# A minibinder against an archaeal exonuclease

The target is an exonuclease from a Thermoprotei archaeon.

Target sequence: MQISLQSGGDKVSLPSNLYVVIHNVYSITKLYEAARISYGMGVKTFIISKAVGSAAQEGVPDVQKLALKLNRNMLYLADLNDVIDVLKPDYVYVFVRKDRADQQFNPDEIAGYLIDGKKVVLVFGGAEPGLTRKEIEKGIPIYIDGADDVGSLGQISISLYEISKALKQKTSDN

Starting binder: MYFYFLDDNEFLIRPKDKKKQIKIKLKDKKTVIEKFKPLEKYLSKEEKKIFEKFLKNILEYLEKK

This is the structural model for those sequences.
Amino acid sequence: MQISLQSGGDKVSLPSNLYVVIHNVYSITKLYEAARISYGMGVKTFIISKAVGSAAQEGVPDVQKLALKLNRNMLYLADLNDVIDVLKPDYVYVFVRKDRADQQFNPDEIAGYLIDGKKVVLVFGGAEPGLTRKEIEKGIPIYIDGADDVGSLGQISISLYEISKALKQKTSDN
Amino acid sequence: MYFYFLDDNEFLIRPKDKKKQIKIKLKDKKTVIEKFKPLEKYLSKEEKKIFEKFLKNILEYLEKK
């Protein structure tokens, strides 16, 4: 797979082997904004795992409409096990608060995996309280140092921006 | 029920009670309607509501294409 980070078309792009999952979302607005941020940062495939109530009935179709408009991918799945079954990812990182993880988010490490063609999935919680222990155990729990209580939209924004920067650094270190 | 949208202008769906994916190319409105219609029998009432909105959005997309 060839990684395209920036083209002369002014398009922001992230590698197609990077995936963003929002899990257990109840808010139409949070779901849509998570998708909008992800696609705007260059994510190709946005994954909705377990949308509840109006988020499912209104939010999921709204995201699907956005994905069609932007020529991007959307997956709507029942649970995190389905994400793993469908994608068979090499790495799954679950964003949590500092007290739930021993490991920091490391954008350089993740960028390296992406350049190597590894499938990397980033999982964010869609509601409070956060992800359950069983959900967290499906991947590697990580926290963002210096940004412990920014919400899932903040976590998505910071993580994608930092990965984008790391990718640019690595492809320019010739 | 599992809903998939891939970047190759295809809509993939895996109904819960089926082990196979059903692939629907977003080629034209007639093809999409013909492929979506048989899927209704595998959907719950709530899934049908979401599915109808997916179809509406796809048809609108194809109209502008």
């Amino acid at each position: 797979m060839q990684i395209s980070l920036q083209s002369g078309g002014d398009k922001v792009s992230l590698p197609s082997n990077l995936y963003v999952v929002i899990h257990n979302v109840y808010s139409i607005t949070k779901l849509y904004e998570a998708a909008r941020i992800s696609y705007g940062m260059g994510v190709k495939t946005f994954i909705i795992s377990k949308a509840v109530g109006s988020a499912a009935q209104e939010g999921v179709p709204d995201v699907q409409k956005l994905a069609l408009k932007l020529n991007r991918n959307m997956l709507y799945l029942a649970d995190l096990n389905d994400v793993i079954d469908v994608l068979k990812p090499d790495y799954v990182y679950v964003f949590v608060r500092k007290d739930r993880a021993d490991q920091q988010f490391n954008p350089d490490e993740i960028a390296g995996y992406l350049i190597d063609g590894k499938k990397v999935v980033l999982v964010f919680g869609g509601a409070e309280p956060g992800l359950t222990r069983k959900e967290i155990e499906k991947g590697i729990p990580i926290y963002i140092d210096g940004a412990d209580d920014v919400g899932s939209l903040g976590q998505i924004s910071i993580s994608l921006y930092e990965i984008s920067k790391a990718l640019k650094q690595k492809t320019s270190d010739n | 029920m599992y809903f998939y949208f891939l970047d190759d202008n295809e809509f993939l769906i895996r109904p819960k009670d089926k082990k196979k994916q059903i692939k629907i190319k977003l080629k034209d409105k007639k093809t999409v309607i013909e492929k979506f219609k048989p899927l209704e029998k595998y959907l719950s009432k709530e899934e049908k509501k979401i599915f109808e909105k997916f179809l509406k959005n796809i048809l609108e997309y194809l109209e502008k294409k």

All structures and binding effects described here are computed, not measured.

## The second helix and the first strand

The first step makes F54→Q and N57→T in the binder's second helix. F54 rests against target V60, P61, Q64 and M74, while N57 hydrogen-bonds to Q64 and the P61 backbone. Predicted binding worsens sharply, and no reliable bound arrangement emerges. Glutamine probably suits this largely nonpolar patch poorly, and threonine may be too short to replace asparagine.

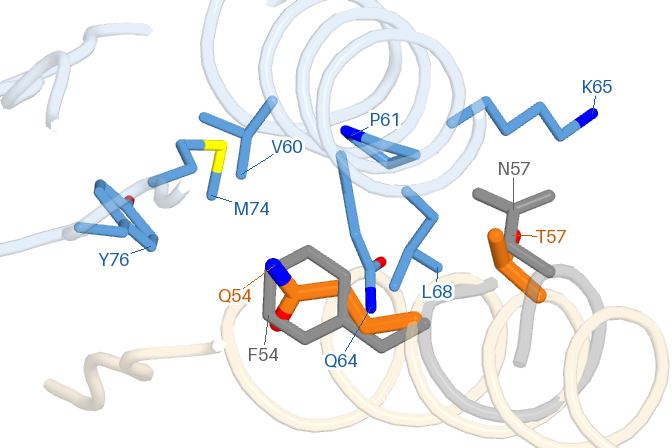
F54→Q and N57→T near target V60, P61, Q64 and K65, with old side chains gray, new ones orange and target residues blue. Only one of the repeated predictions is pictured each time, with dashes for its possible hydrogen bonds; some don't hold up in repeat predictions, and the text doesn't count them.

The next step pairs L6→W, in the binder's first strand, with Y61→F. L6 only grazes target N73, and Y61 lies on L68. So edited, the binder is expected to bind about as strongly as before. W6 spreads over target A67, L68, R72, N73 and M74, and F61 stays on L68. Added contact evidently need not bring a gain, and the starting design remains the running best.

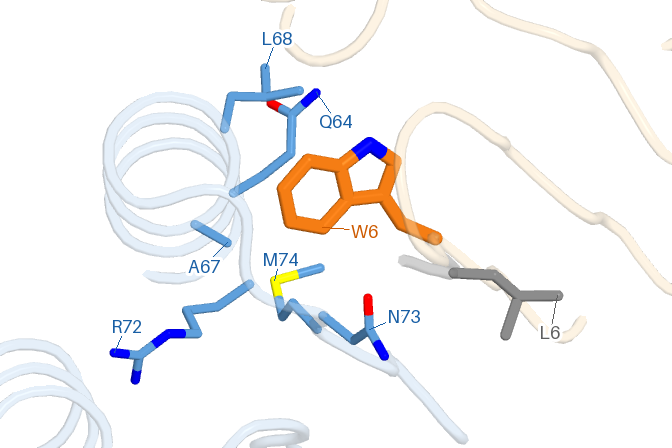
L6→W beside target A67, L68, R72, N73 and M74.

F3→I and Y4→E alter the same strand, alongside D17→K and K18→G in a loop with no lasting target contact. Binder F3 pairs its backbone with target Y76 and leans on that residue, while Y4 touches L75. With these in place, the modelled target is engaged worse than by the running best. I3 keeps the backbone bond but loses the packing, and E4 sets a charge against L75, either of which could be costly.

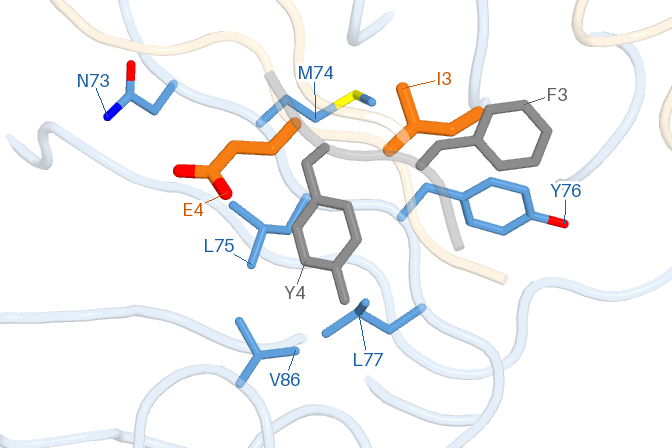
F3→I and Y4→E opposite target L75 and Y76.

Back on the helix come K53→L and F54→T. Binder K53 forms a salt bridge with target E58 and bonds to the Q57 backbone, next to the patch F54 covers. Following these substitutions, the target is predicted to be bound worse than by the running best. L53 retains only contact with P61, and T54 no longer reaches V60 or M74. The loss of polar bonds and nonpolar cover likely outweighs a new salt bridge from binder K18 to target D85.

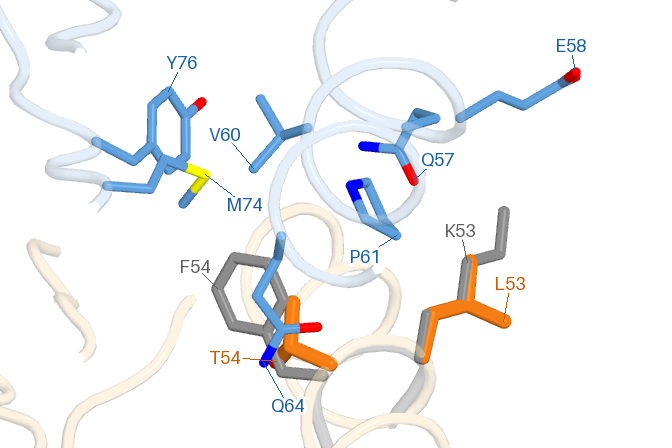
K53→L and F54→T facing target Q57, E58, V60 and P61.

D7→L and N57→M replace binder residues that hydrogen-bond to the target, D7 through its backbone to N73 and N57 to P61 and Q64. For this binder, the computed association is strongly disfavored relative to the running best. The model settles on no dependable placement. Methionine cannot reproduce the bonds of an asparagine amide, a plausible cause, though L7 may contribute.

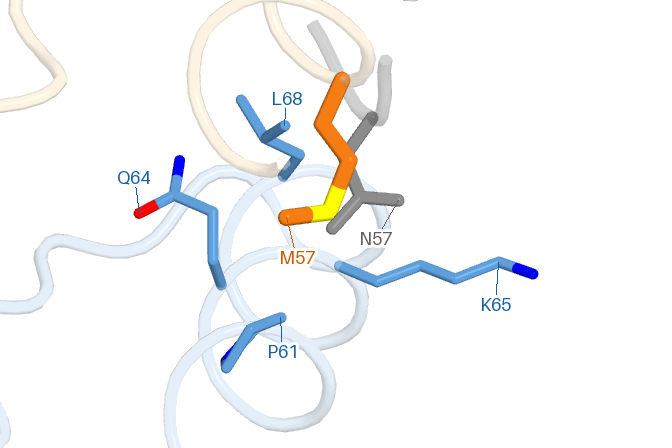
N57→M near target P61, Q64 and K65.

## The rim and the patch around target P61

This step combines Y2→H, D7→Y, E46→G and I50→M. Binder Y2 touches target L77 and bonds to D82, D7 meets N73, the E46 backbone bonds to Q57, and I50 sits on A56, Q57 and P61. Predicted binding holds, and the running best is unchanged. H2, Y7 and G46 only brush the target, while M50 contacts A56, Q57, V60 and Y76. Either the lost rim contacts matter little or methionine makes up for them.

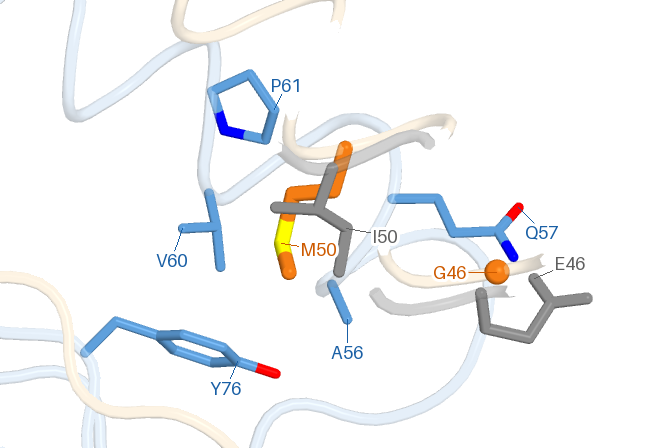
I50→M and E46→G beside target A56, Q57, V60 and Y76.

M1→E, at a binder terminus without steady contact, joins F3→I, Y4→E and F54→V, whose original rings touch target Y76, L75 and the P61 patch respectively. Edited this way, the binder is expected to bind far less strongly. No credible complex is obtained. Stripping aromatic surface from strand and helix together may leave too little to seat the binder.

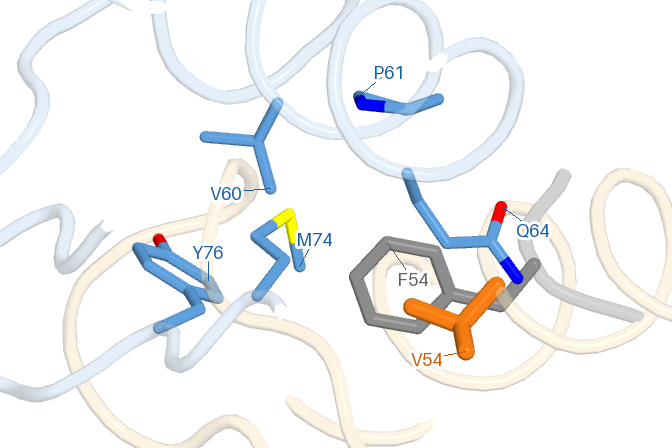
F54→V, superimposed on the earlier design's pose, near target V60, P61, Q64 and M74.

Next come Y2→K, Y4→F, F5→L and F54→L. Binder Y2 bonds to target D82, Y4 touches L75, F5 lies on L68 and R72 while pairing with the M74 backbone, and F54 covers the P61 patch. With these in place, the modelled target is engaged about as well as by the running best, which stays. K2 forms a salt bridge with D82, F4 extends to L77 and V86, and L5 contacts A67 and L68. L54 gives up V60 and M74, so gains on the strand may offset a loss on the helix.

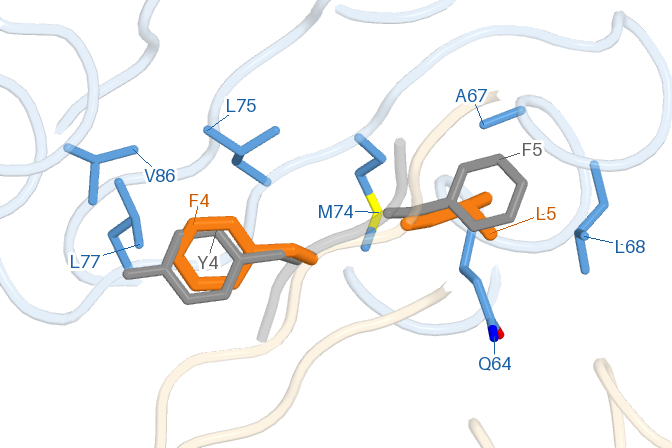
F5→L and Y4→F along target A67, L68, L75, L77 and V86.

K53→E reverses the binder charge facing target E58, and F54→Y adds a hydroxyl to the ring over V60, P61 and M74. Following this pair, the target is predicted to be bound far worse than by the running best. E53 loses its links to Q57 and E58, and Y54 loses M74 and the backbone bond to Q64. Repulsion from E58 and an awkwardly buried hydroxyl are both possible causes.

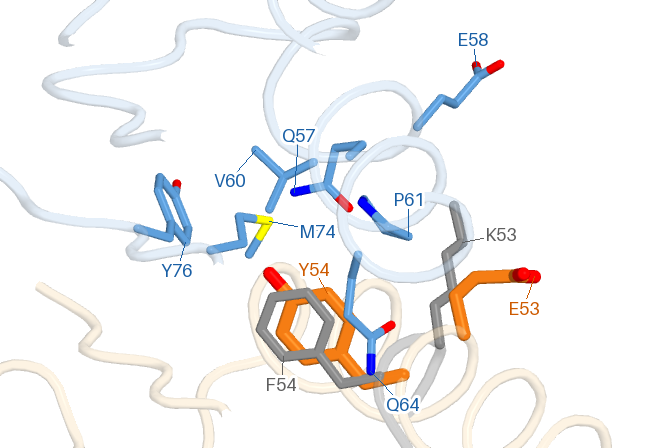
K53→E and F54→Y opposite target E58, V60, P61 and Q64.

F3→Y and Y4→F change the binder rings on target Y76 and L75, while F54→L and N57→D change the residues against P61 and Q64. The computed association is disfavored relative to the running best. The strand's contacts shift, with Y3 now on L77 and V86. L54 still meets V60, P61 and Q64, but D57 loses the asparagine's hydrogen bonds. Since F4 and L54 were tolerated earlier, suspicion falls on Y3 or on D57, which lacks a side-chain donor.

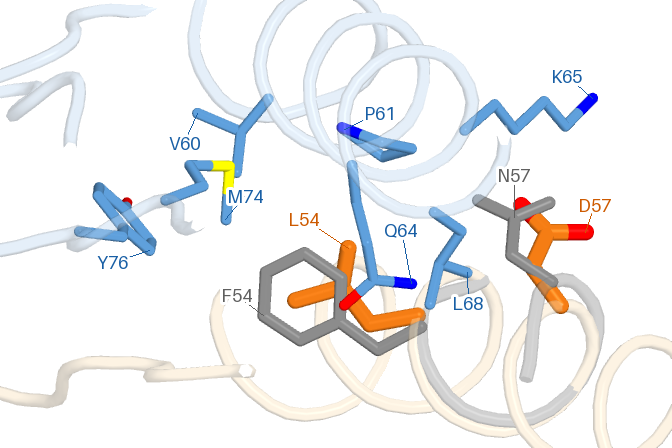
F54→L and N57→D near target V60, P61, Q64 and K65.

E46→F and F54→W enlarge the binder side chains beside target Q57 and on the P61 patch. Predicted binding worsens greatly. F46 lies on target G53, A56 and Q57, while W54 reaches Y76 but leaves P61, and binder E60 loses its salt bridge with target K65. The bulkier rings may unseat the helix.

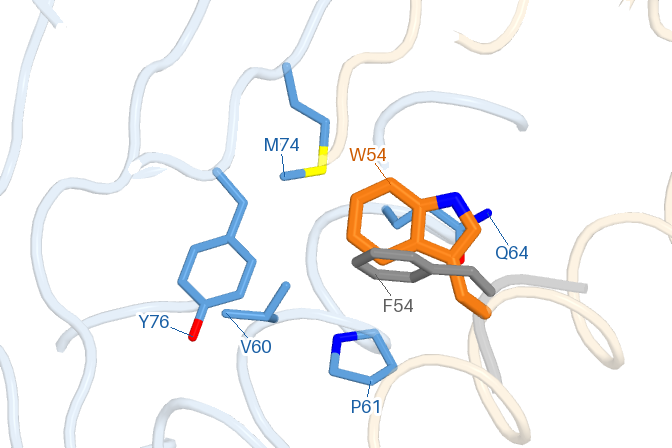
F54→W among target V60, P61, Q64, M74 and Y76.

## The flanks of the helix and the ends of the strand

This step introduces Y4→W, K49→N, I50→L and I58→V. Binder Y4 touches target L75 and I50 covers A56, Q57 and P61, whereas K49 and I58 make only glancing contact. The edited binder is expected to bind less strongly. W4 adds V86, but L50 trades A56 and Q57 for Y76. Leaving that end of the target helix uncovered may be the cost, although no substitution is tested alone.

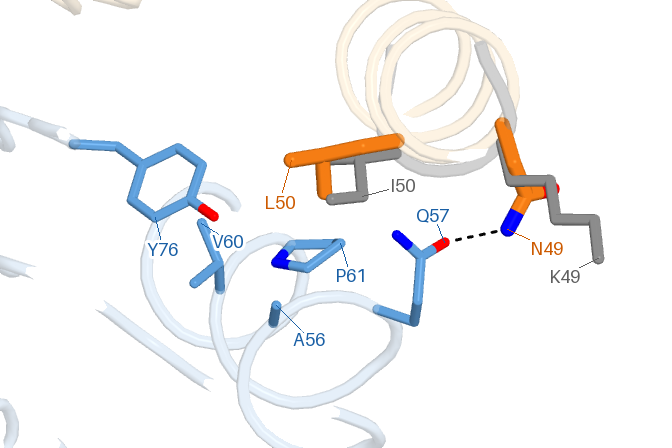
I50→L and K49→N near target A56, Q57, P61 and Y76.

F5→Y and Y61→F alter binder rings on target L68, while I50→Q and K53→Q alter the residues around Q57. With these in place, the modelled target is engaged far worse than by the running best. Y5 loses the backbone pairing with M74, and Q53 loses its bonds to Q57 and E58. Q50 hydrogen-bonds to Y76 and the A56 backbone, apparently too little to repay the disruption.

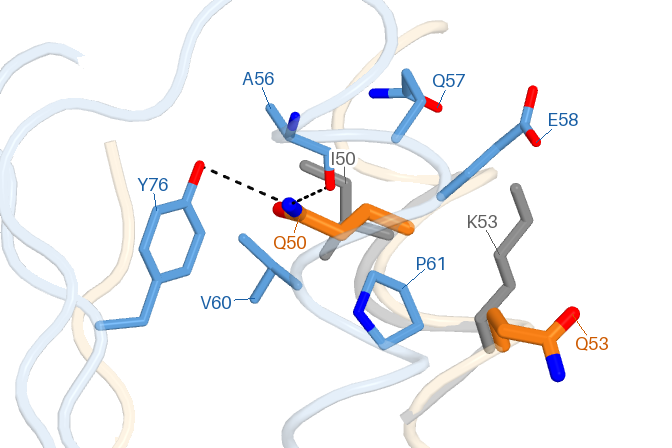
I50→Q and K53→Q beside target A56, Q57, E58 and Y76.

D7→S changes the binder residue against target N73, and E34→K changes a first-helix position with no persistent contact. Following these substitutions, the target is predicted to be bound better, and this design becomes the running best. S7 keeps the backbone bond, adds a further hydrogen bond to N73 and touches N71. Binder F5 now packs against target Q64 and M74, and L6 against N73. A small polar residue may let the strand settle closer, though an indirect effect of K34 cannot be excluded.

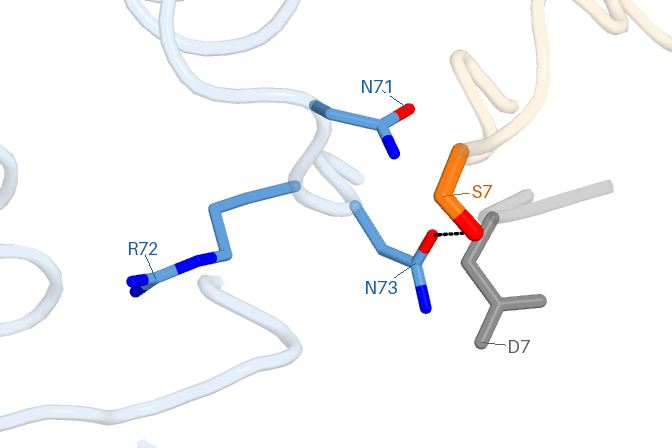
D7→S beside target N71, R72 and N73.

With S7 and K34 carried forward, I50→Q and N57→E replace the binder's packing on target A56, Q57 and P61 and its amide bonds to P61 and Q64. The computed association is heavily disfavored relative to the running best. No trustworthy binding geometry results. As in earlier variants, polarity at position 50 and loss of the amide at 57 are likely liabilities.

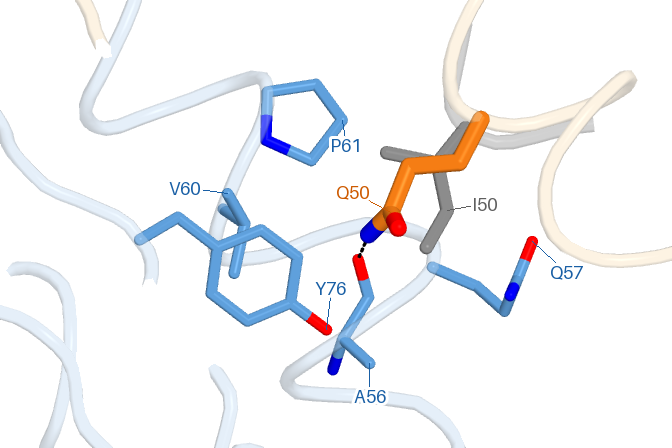
I50→Q near target A56, Q57, V60 and P61.

Y2→K and Y4→F return, now with E46→N and K49→E. Binder Y2 bonds to target D82, Y4 lies on L75 and V86, E46 bonds to Q57, and K49 skims Q57. Predicted binding improves, and all four substitutions enter the running best. K2 forms a salt bridge with D82 and packs along L77 and V86. F4 keeps the tyrosine's contacts, N46 keeps the backbone bond, and E49 remains marginal. The new charge pair is the most visible explanation, but it is not isolated.

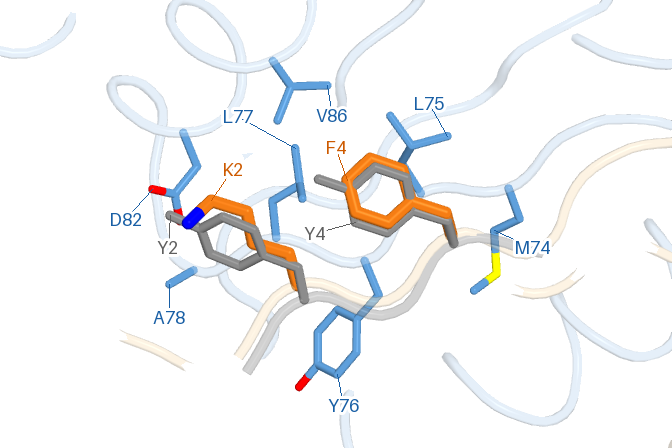
Y2→K and Y4→F against target L75, L77, D82 and V86.

## The contacts around target Q64

N9→G alters a binder loop that makes no stable contact, and F54→M replaces the ring on target V60, P61 and Q64. So edited, the binder is expected to bind much less strongly. M54 loses V60, binder F5 shifts from Q64 and M74 toward A67 and L68, and the salt bridge from binder E60 to target K65 disappears. A flexible side chain may brace this region poorly, and glycine may loosen the loop.

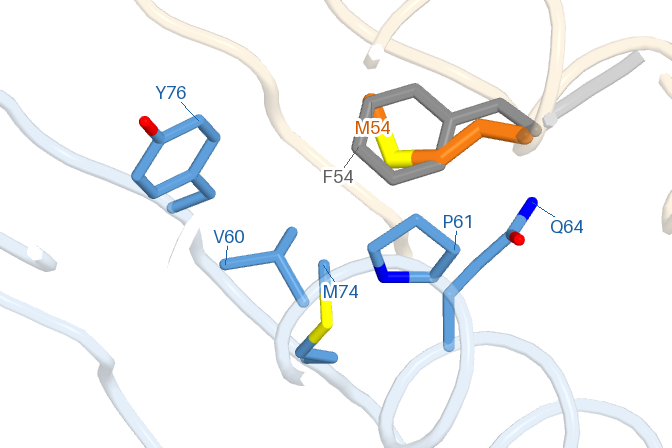
F54→M near target V60, P61, Q64 and M74.

F5→L replaces the binder ring on target Q64 and M74, together with P38→S, away from the interface. With these in place, the modelled target is engaged far worse than by the running best. L5 keeps those contacts and adds A67 and L68, while binder L6 loses N73. The contacts do not explain so large a drop. Leucine was tolerated here earlier, so the changed background or S38 may be responsible.

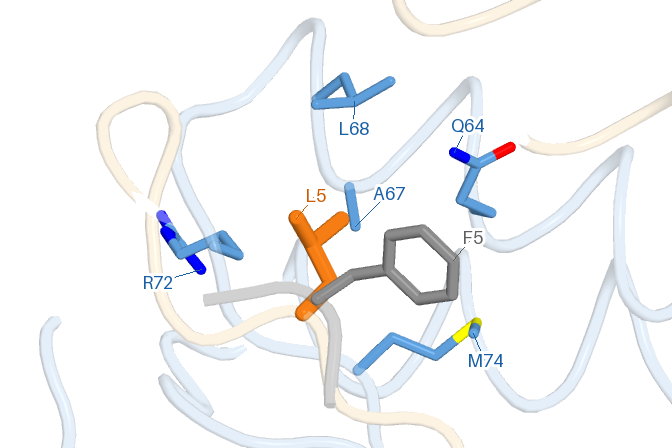
F5→L among target Q64, A67, L68 and M74.

## What the target asks of a binder

The best design overall carries Y2→K, Y4→F, D7→S, E34→K, E46→N and K49→E. It has a confidently modelled interface and is predicted to bind far better than the starting design.

Final binder: MKFFFLSDNEFLIRPKDKKKQIKIKLKDKKTVIKKFKPLEKYLSKNEKEIFEKFLKNILEYLEKK

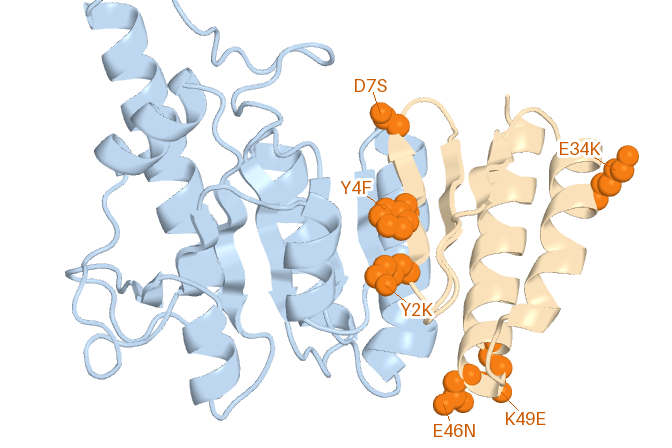
The final complex, with the target pale blue, the binder pale orange and side chains that differ from the start as orange spheres.

The predictions favor a binder that pairs a strand with target N73 to Y76 and lays a helix along A56 to L68. On the binder strand, they favor lysine at position 2 beside target D82, phenylalanines at 3 to 5 and serine at 7 beside N73. On the binder helix, they favor nonpolar isoleucine or methionine at 50, lysine at 53 near target Q57 and E58, phenylalanine at 54 over V60 and P61, and asparagine at 57 bonding to P61 and Q64. Binder E60 and Y61 complete the face against target K65 and L68.

The predictions disfavor every variant that replaces binder K53 or N57, and those with glutamate at 4 or glutamine at 50. At position 54, only leucine is ever tolerated in place of phenylalanine. Because the substitutions come in groups, these preferences are inferences, but they suggest preserving the helix's fit and seeking gains at the ends of the strand.